# Reading a minibinder interface on low choriolytic enzyme

The target is low choriolytic enzyme from Oryzias latipes: NAMKCFGAPDSCRWPKSSNGIVKVPYVVSDNYESDEKETIRNAMKEFAEKTCIHFVPRNNERAYLSLEPRFGCKSMMGYVGDKQVVVLQRFGCIKHAVIQHELLHALGFYHEHTRSDRDQHVKINWENIIKDFTHNFDKNDTDNLGTPYDYGSIMHYGRTAFGKDRKETITPIPNPKAAIGQTERMSDIDILRVNKLYKC

The starting minibinder has 89 residues: MTAQEMLNETIEYIKKFSKKQLLQFYKEMVIDAMNSGEISNYNQLEEIYDELKGMSEKKVQKVLVKMARDYDEEDLEVALRIARKIAAQ

A model of the two together, with the target as the first chain:
């Protein structure tokens, strides 16, 4: 569920070279331990195995990802054209699936429940959302790439995300017990969307 | 105030906090991060809170001190403000 670029077409996409590879240069902070760096590299490697996205160590590129152990697990959306930070806090964010989730944001993918057609697939229980965070449930104007809504997407929130007292904020339709919020791996549809967006 | 001075003072608070105060500190850091312009992984931050809740007070202190040493100046400004607020309660 890809962001639409403002301005020129594909201006928010990482550039594709003539050989069909999309190189995404990166730097991993020296503050990470060696095992943490290996976990990051392994999460990145899967993209090259399954898509045309190749995360490569930065040489002199102006646009690159800087992976830094600040507070949180967070990313900028899409290609910025300059240094952009991917935050992976040391306790809890150095996990294969969490890293891939943030990298998908950097490739230009929103959370699943913000799909332009999400209301056909989930009910948002607005009354249960912590007041200051209702904007996290607003729809985005997304390019869904002809792919179905994916309850199993690594980009899908869990059913109690932002919930007052862990009440349900997201209820799947038509089956309210359908599993959402998995944090184990990219789904097949997550991979398909990368390949469609970048014409791998 | 320098980043090093902010870090030192923040660590002093964390080392004096009870487990309840440590968990409140982390939760308030999460809330502040969710109001930033970046896309945050709230589900993961909630899971981390649950893990901290299951740890001993001493272990939570160690985790939060280690994390604070990686904070940039902006994070330190937030962390110190939150720590001072909790200490004043």
């Amino acid at each position: 569920n890809a962001m639409k670029c403002f301005g020129a077409p594909d201006s928010c996409r990482w550039p594709k070279s003539s050989n069909g590879i999309v190189k995404v240069p990166y730097v991993v902070s020296d503050n990470y331990e060696s095992d943490e760096k290996e976990t990051i590299r392994n999460a990145m490697k899967e993209f090259a195995e399954k898509t045309c996205i190749h995360f490569v160590p930065r040489n002199n590129e102006r646009a690159y990802l800087s992976l830094e152990p600040r507070f949180g697990c967070k990313s900028m959306m899409g290609y910025v054209g300059d240094k952009q930070v991917v935050v992976l806090q040391r306790f809890g964010c150095i996990k294969h699936a969490v890293i891939q989730h943030e990298l998908l944001h950097a490739l230009g993918f929103y959370h699943e429940h913000t799909r332009s057609d999400r209301d056909q697939h989930v009910k948002i229980n607005w009354e249960n959302i912590i007041k200051d965070f209702t904007h996290n449930f607003d729809k985005n104007d997304t390019d869904n790439l002809g792919t179905p809504y994916d309850y199993g997407s690594i980009m899908h929130y869990g059913r109690t995300a932002f919930g007052k007292d862990r009440k349900e904020t997201i209820t799947p339709i038509p089956n309210p017990k359908a599993a959402i919020g998995q944090t184990e791996r990219m789904s097949d549809i997550d991979i398909l969307r990368v390949n469609k967006l970048y014409k791998c | 105030m320098t980043a090093q001075e902010m870090l030192n003072e923040t660590i002093e608070y964390i080392k004096k906090f009870s487990k309840k105060q440590l968990l409140q500190f982390y939760k308030e850091m999460v809330i502040d991060a969710m109001n930033s312009g970046e896309i945050s992984n709230y589900n993961q931050l909630e899971e981390i809170y649950d893990e901290l809740k299951g740890m001993s007070e001493k272990k939570v202190q160690k985790v939060l001190v280690k994390m604070a040493r990686d904070y940039d100046e902006e994070d330190l400004e937030v962390a110190l403000r939150i720590a001072r607020k909790i200490a004043a309660q």

The target's site combines loop aromatics (Phe71, Phe91, Phe133, Phe162), a strand spanning Cys73 to Ser75, helical His101 and His105, and positive side chains including Lys74, Arg90 and Arg166.

All structures and outcomes here come from prediction, not measurement. Mutations always refer to the binder, and each design modifies the current lead, initially the starting sequence.

## 1. What does p.Val30Tyr + p.Ala33Gln + p.Asn35Val do?

In binder helix 2, Val30 and Ala33 rest against target Phe71, while Asn35 grazes target Asp132 and Phe133.

Result: Predicted binding is essentially unchanged, so the lead stays. Val35 reaches target Phe133 and His135, but a lost salt bridge to target Lys74 may offset that.

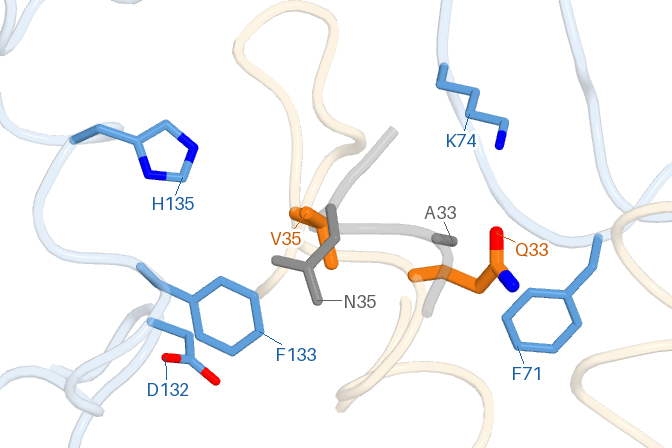
Mutations p.Asn35Val + p.Ala33Gln near target Phe71, Phe133 and His135, with old side chains gray, new ones orange and target residues blue. These views use one predicted model apiece and draw its polar contacts as dashes; some don't hold up in repeat predictions, and the text doesn't count them.

## 2. How does p.Glu46Gly + p.Lys66Arg fare?

The binder's Glu46 (helix 3) meets target Arg166, and its Lys66 (helix 4) meets target Arg90.

Result: The calculation has no clear preference, and neither mutation is kept. Gly46 loses steady contact. Arg66 pairs with target Glu33 but sits near target Arg90, so attraction and repulsion may cancel.

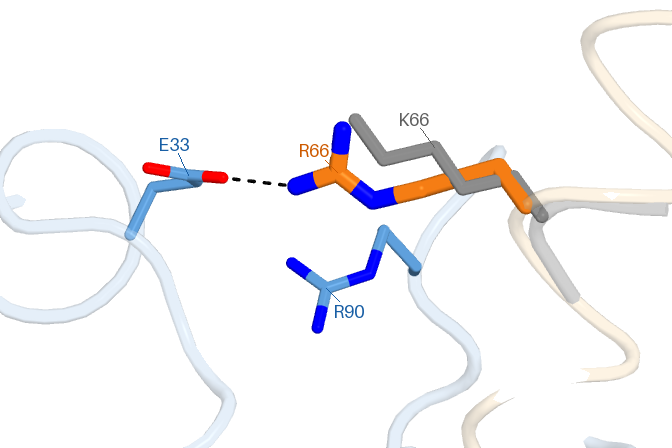
Mutation p.Lys66Arg with target Glu33 and Arg90.

## 3. What follows from p.Gln44Asp + p.Leu52Trp?

In binder helix 3, Gln44 touches target Cys73 and Val98 and hydrogen-bonds to the target's Gly92 backbone. Leu52 contacts target Phe91.

Result: The design roughly ties in silico and is set aside. The pose shifts, and Asp44 forms a salt bridge with target Lys95, perhaps compensating for Trp52 only brushing target Phe91.

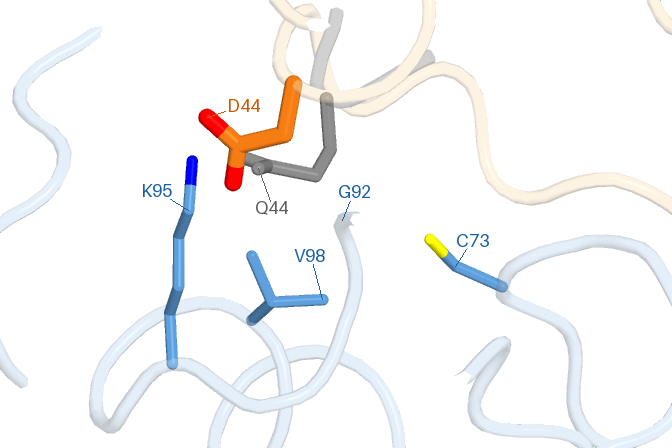
Mutation p.Gln44Asp with target Cys73, Gly92, Lys95 and Val98.

## 4. What about p.Glu51Leu + p.Met55Ser + p.Asp70Ile?

The binder's Glu51 (helix 3) and Met55 (loop) touch target Phe91. Asp70 (helix 4) contacts target Pro69 and pairs with target Arg90.

Result: This combination is predicted to weaken binding greatly and is dropped. No reliable pose emerges, so lost packing and charge pairing are only possible explanations.

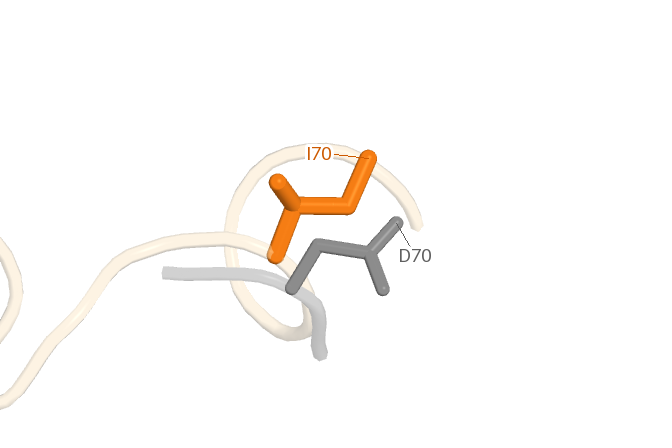
Mutation p.Asp70Ile, with the old binder overlaid on the new pose.

## 5. How does p.Gln44Tyr + p.Ile48Tyr compare?

Binder Gln44 bonds to target Gly92, while Ile48, a helical turn away, lies against target Phe91 and Gly92.

Result: Computed binding holds level, leaving the lead in place. Tyr44 hydrogen-bonds to target Lys95 and Tyr48 keeps isoleucine's partners. The rings seem to fit, though backbone pairing with target Ser75 disappears.

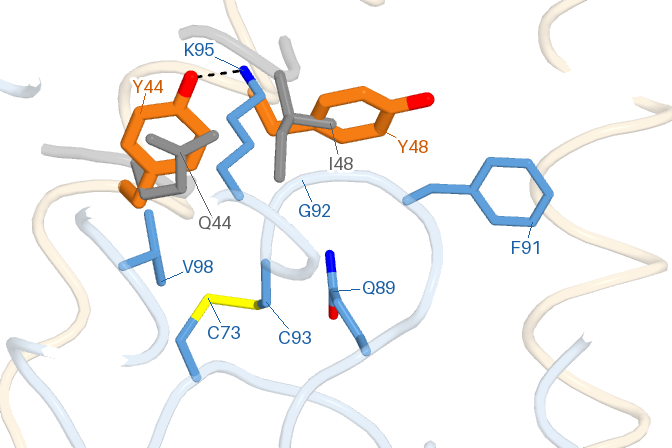
Mutations p.Gln44Tyr + p.Ile48Tyr with target Phe91, Gly92, Lys95 and Val98.

## 6. What does p.Tyr26Trp + p.Val30Thr + p.Ser40Trp do?

In binder helix 2, Tyr26 and Val30 contact target Phe71, and Tyr26 hydrogen-bonds to target Gln89. Loop residue Ser40 skims target Cys73, Lys74 and His111.

Result: The design underperforms in silico and is discarded. Trp40 adds packing, but Trp26 lacks the hydrogen bond and Thr30 hardly reaches target Phe71, possibly loosening that hydrophobic patch.

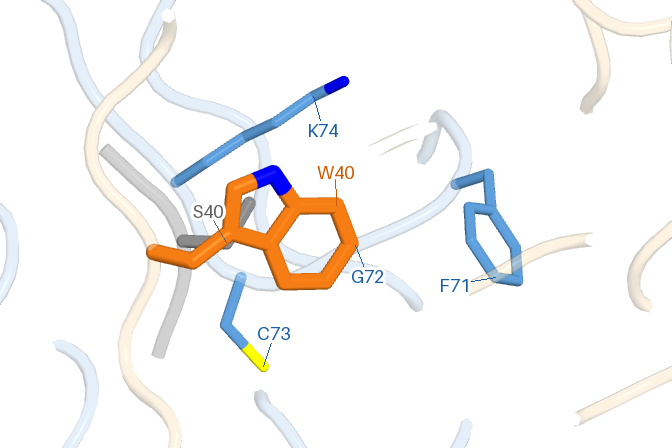
Mutation p.Ser40Trp with target Phe71, Gly72, Cys73 and Lys74.

## 7. What comes of p.Asn35Val + p.Asn41Trp + p.Asn43Met?

Binder Asn35 grazes target Phe133. Loop residue Asn41 touches target His101 and pairs backbones with target Cys73, while Asn43 meets target Tyr157.

Result: Predicted binding barely moves, and the lead stands. Trp41 gains packing around target Val98 and Ile154, perhaps balancing its lost backbone bond. Val35 and Met43 make only glancing contact.

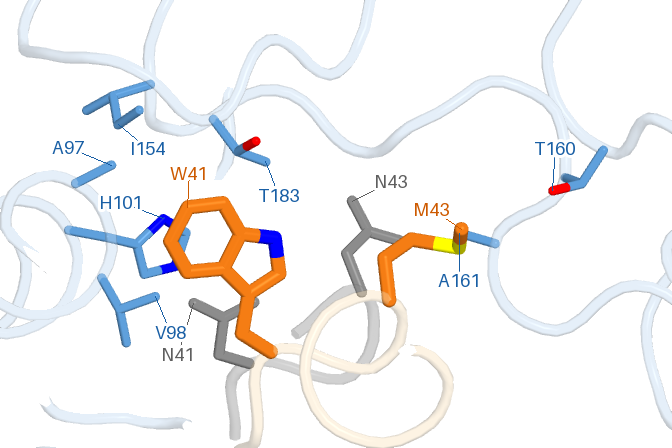
Mutations p.Asn41Trp + p.Asn43Met with target Val98, His101, Ile154 and Thr160.

## 8. How does p.Glu38Leu + p.Ile39Glu fare?

In the same binder loop, Glu38 forms a salt bridge with target Lys74. Ile39 pairs backbones with target Ser75 and touches target Met77 and His105.

Result: The pair is predicted to strengthen binding and becomes the current lead. Leu38 lies along target Lys74, Ser75 and Met76, while Glu39 keeps isoleucine's contacts. A polar side chain may better suit the neighboring histidine, though neither mutation is tested alone.

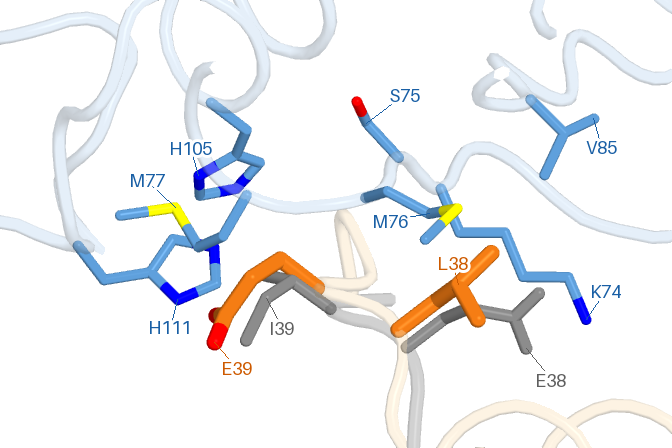
Mutations p.Glu38Leu + p.Ile39Glu with target Lys74, Ser75, Met76 and His105.

## 9. What about p.Leu38Glu + p.Glu39Val?

Binder Leu38 and Glu39 run alongside the target from Lys74 to Met77.

Result: The calculation disfavors this design, so Leu38 and Glu39 remain. The salt bridge to target Lys74 returns and Val39 keeps the backbone pairing, but binder Ser40 loses a bond to target His111. Glutamate at 38, a nonpolar residue at 39, or both may be responsible.

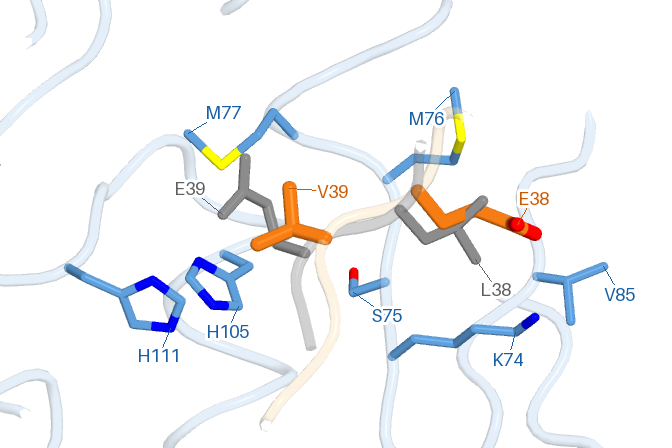
Mutations p.Leu38Glu + p.Glu39Val with target Lys74, Ser75, Met77 and His105.

## 10. What follows from p.Ser40Val + p.Tyr42Leu + p.Glu51Thr?

Binder Ser40 bonds through its backbone to target His111. In helix 3, Tyr42 touches target Tyr157, Ala161 and Phe162, and Glu51 touches target Phe91.

Result: The trio outperforms in silico and is carried forward. Val40 meets target Lys74, Leu42 nestles among target Phe133, Asn136 and Phe162, and Thr51 retains its partner. Compact hydrophobic side chains may fit better here, but individual contributions are unresolved.

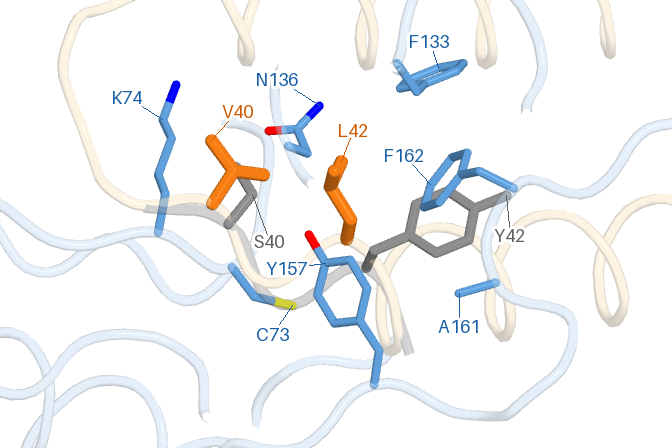
Mutations p.Ser40Val + p.Tyr42Leu with target Lys74, Phe133, Asn136 and Phe162.

## 11. How does p.Ala33Ser + p.Glu46Lys compare?

Binder Ala33 touches target Phe71. Glu46 now bonds to the target's Phe162 backbone and pairs with target Arg166.

Result: Modelled binding is comparable, and the lead is retained. Lys46 loses both bonds, while Ser33 gains one to target Lys74. Either these effects cancel or the salt bridge matters little.

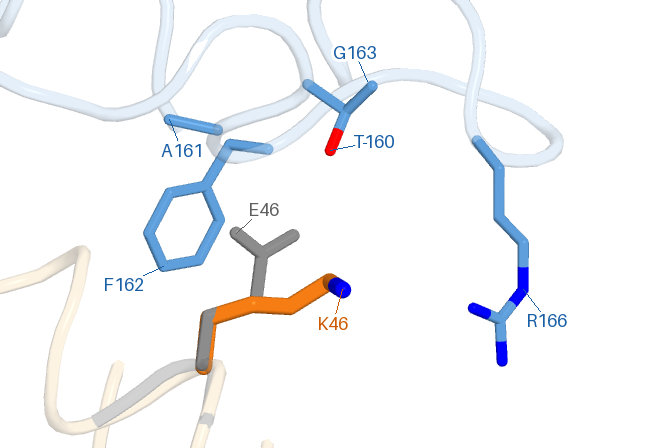
Mutation p.Glu46Lys with target Ala161, Phe162 and Arg166.

## 12. What does p.Met34Ser + p.Tyr71Phe do?

The binder's Met34 (helix 2) leans on target Phe133, and its loop residue Tyr71 on target Phe71.

Result: Predicted to boost binding, this design takes the lead. Both contacts persist, and target His135 gains hydrogen bonds from binder Asn35 and the Ser34 backbone. The smaller serine may let helix 2 settle closer, although the mutations arrive together.

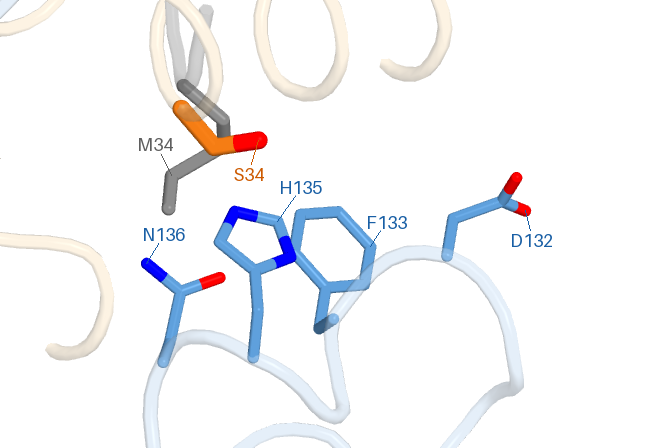
Mutation p.Met34Ser with target Asp132, Phe133, His135 and Asn136.

## 13. What comes of p.Gln44Ala + p.Glu46Gly + p.Phe71Tyr?

Binder Gln44 and Glu46 bond to the backbones of target Gly92 and Phe162, respectively. Binder Phe71 touches the target's own Phe71.

Result: The set is predicted to diminish binding and is dropped. Both hydrogen bonds vanish, as does binder Ser34's hold on target Phe133 and His135. Since design 2 tolerates Gly46, suspicion falls more on Ala44, without proof.

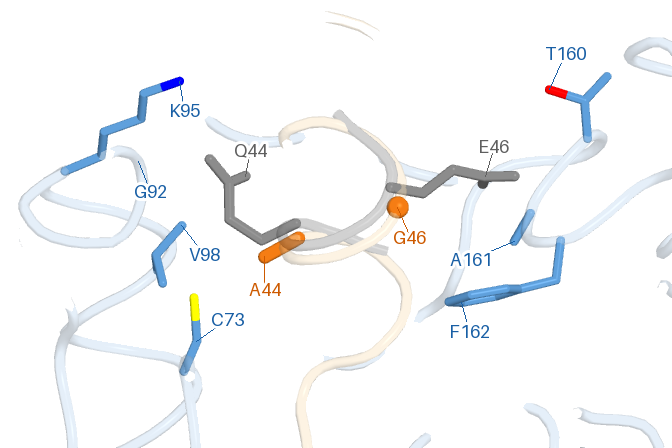
Mutations p.Gln44Ala + p.Glu46Gly with target Cys73, Gly92, Val98 and Phe162.

## 14. How does p.Leu38Gly + p.Glu39Gln + p.Glu46Gly fare?

Binder Leu38 covers target Lys74 to Met76, Glu39 touches target Met77, His105 and Tyr110, and Glu46 pairs with target Arg166.

Result: It is a near tie in silico, so the lead stays. Both glycines shed contacts, while Gln39 adds a hydrogen bond to target His111. Neither leucine at 38 nor charge at 39 appears essential.

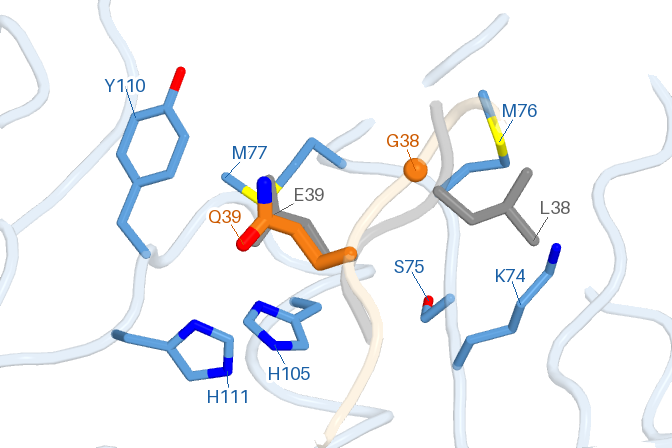
Mutations p.Leu38Gly + p.Glu39Gln with target Ser75, Met76, His105 and His111.

## 15. What about p.Ile31Leu + p.Phe71Tyr?

Binder Ile31 (helix 2) rests on target Asp132 and Phe133, and binder Phe71 on target Phe71.

Result: Little changes in predicted binding, and neither mutation is adopted. Both conservative replacements keep their partners, with Tyr71 also reaching target Arg70. This hints that position 34 matters more than 71 in design 12.

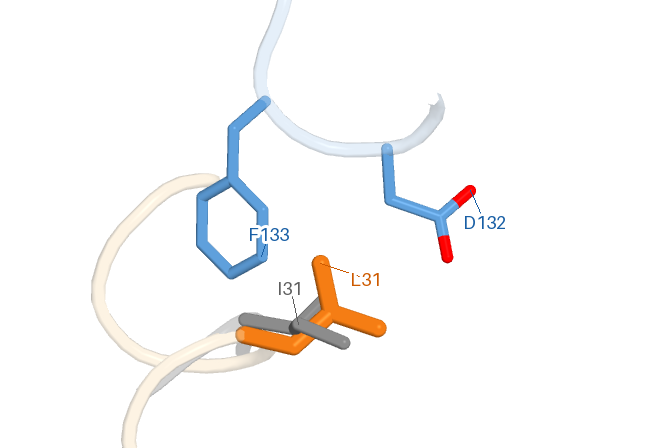
Mutation p.Ile31Leu with target Asp132 and Phe133.

## 16. What follows from p.Leu45Asn + p.Met67Tyr?

Binder Leu45 (helix 3) sits against target Gly72, while Met67 (helix 4) spans target Phe71, Gln89 and Phe91.

Result: This pair is disfavored by the calculation and left behind. Asn45 makes scant contact, and Tyr67 lies against target Arg90 and Phe91, losing target Phe71. Flexible nonpolar side chains probably fill this region better.

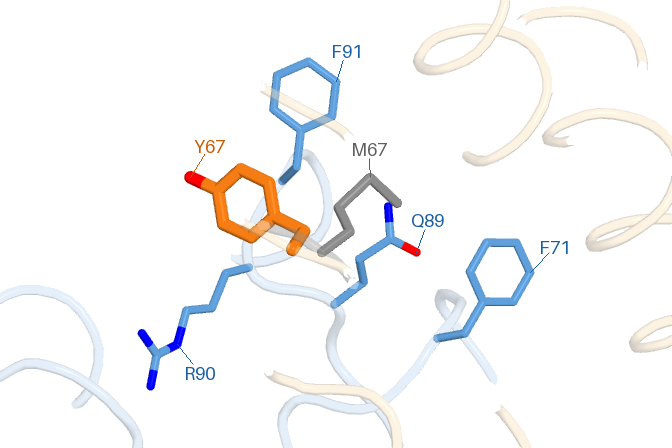
Mutation p.Met67Tyr with target Phe71, Gln89, Arg90 and Phe91.

## 17. What does p.Glu39Gln + p.Glu46Gln do?

Binder Glu39 lies by target His105, and Glu46 forms its salt bridge with target Arg166.

Result: Computed binding stays about level, and the lead is unchanged. Gln39 keeps the same contacts and Gln46 hydrogen-bonds to target Arg166, suggesting that neutral amides can replace both acids.

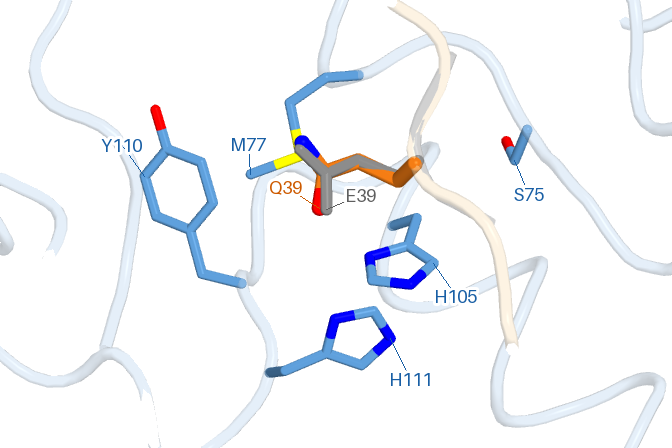
Mutation p.Glu39Gln with target Ser75, Met77, His105 and Tyr110.

## 18. How does p.Asn43Gln + p.Leu52Trp compare?

In binder helix 3, Asn43 touches target Tyr157 and bonds to the target's Gly158 backbone. Leu52 meets target Phe91.

Result: The calculation rates it about equal to the lead, which stays. Gln43 preserves both interactions, while Trp52 has no stable partner. Packing on target Phe91 thins, and the contacts do not clearly explain why that is tolerated.

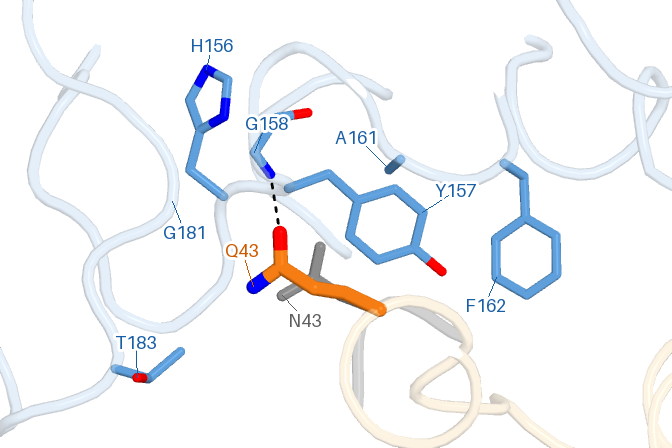
Mutation p.Asn43Gln with target Tyr157, Gly158 and Phe162.

## What does this target want from a binder?

The best overall is design 12, which far outperforms the start in silico: MTAQEMLNETIEYIKKFSKKQLLQFYKEMVIDASNSGLEVNLNQLEEIYDTLKGMSEKKVQKVLVKMARDFDEEDLEVALRIARKIAAQ

It carries p.Met34Ser + p.Glu38Leu + p.Ile39Glu + p.Ser40Val + p.Tyr42Leu + p.Glu51Thr + p.Tyr71Phe.

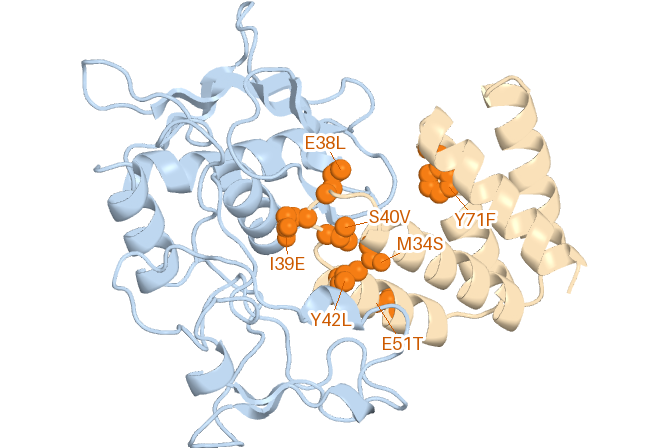
The final complex, with the target pale blue, the binder pale orange and side chains that differ from the start as orange spheres.

The predictions favor largely hydrophobic cover for the target's aromatics: binder Tyr26, Val30 and Met67 on target Phe71, binder Ile48, Met55 and Met67 on target Phe91, and binder Leu42 between target Phe133 and Phe162. Along the target strand, they favor backbone pairing through binder positions 39 and 41, with glutamate or glutamine at 39, an uncharged residue at 38 and valine at 40. A small serine seems to suit binder position 34, and a side chain capable of polar bonds suits 44. Position 46 is permissive, and 71 accepts phenylalanine or tyrosine.

The calculation argues most strongly against the combined binder changes Leu51, Ser55 and Ile70. It also disfavors Glu38 beside a branched nonpolar residue at 39, Asn45 with Tyr67, Trp26 with Thr30 and Trp40, and Ala44 with Gly46 and Tyr71. Because every design changes several residues, these predicted preferences are firmer for combinations than for single positions.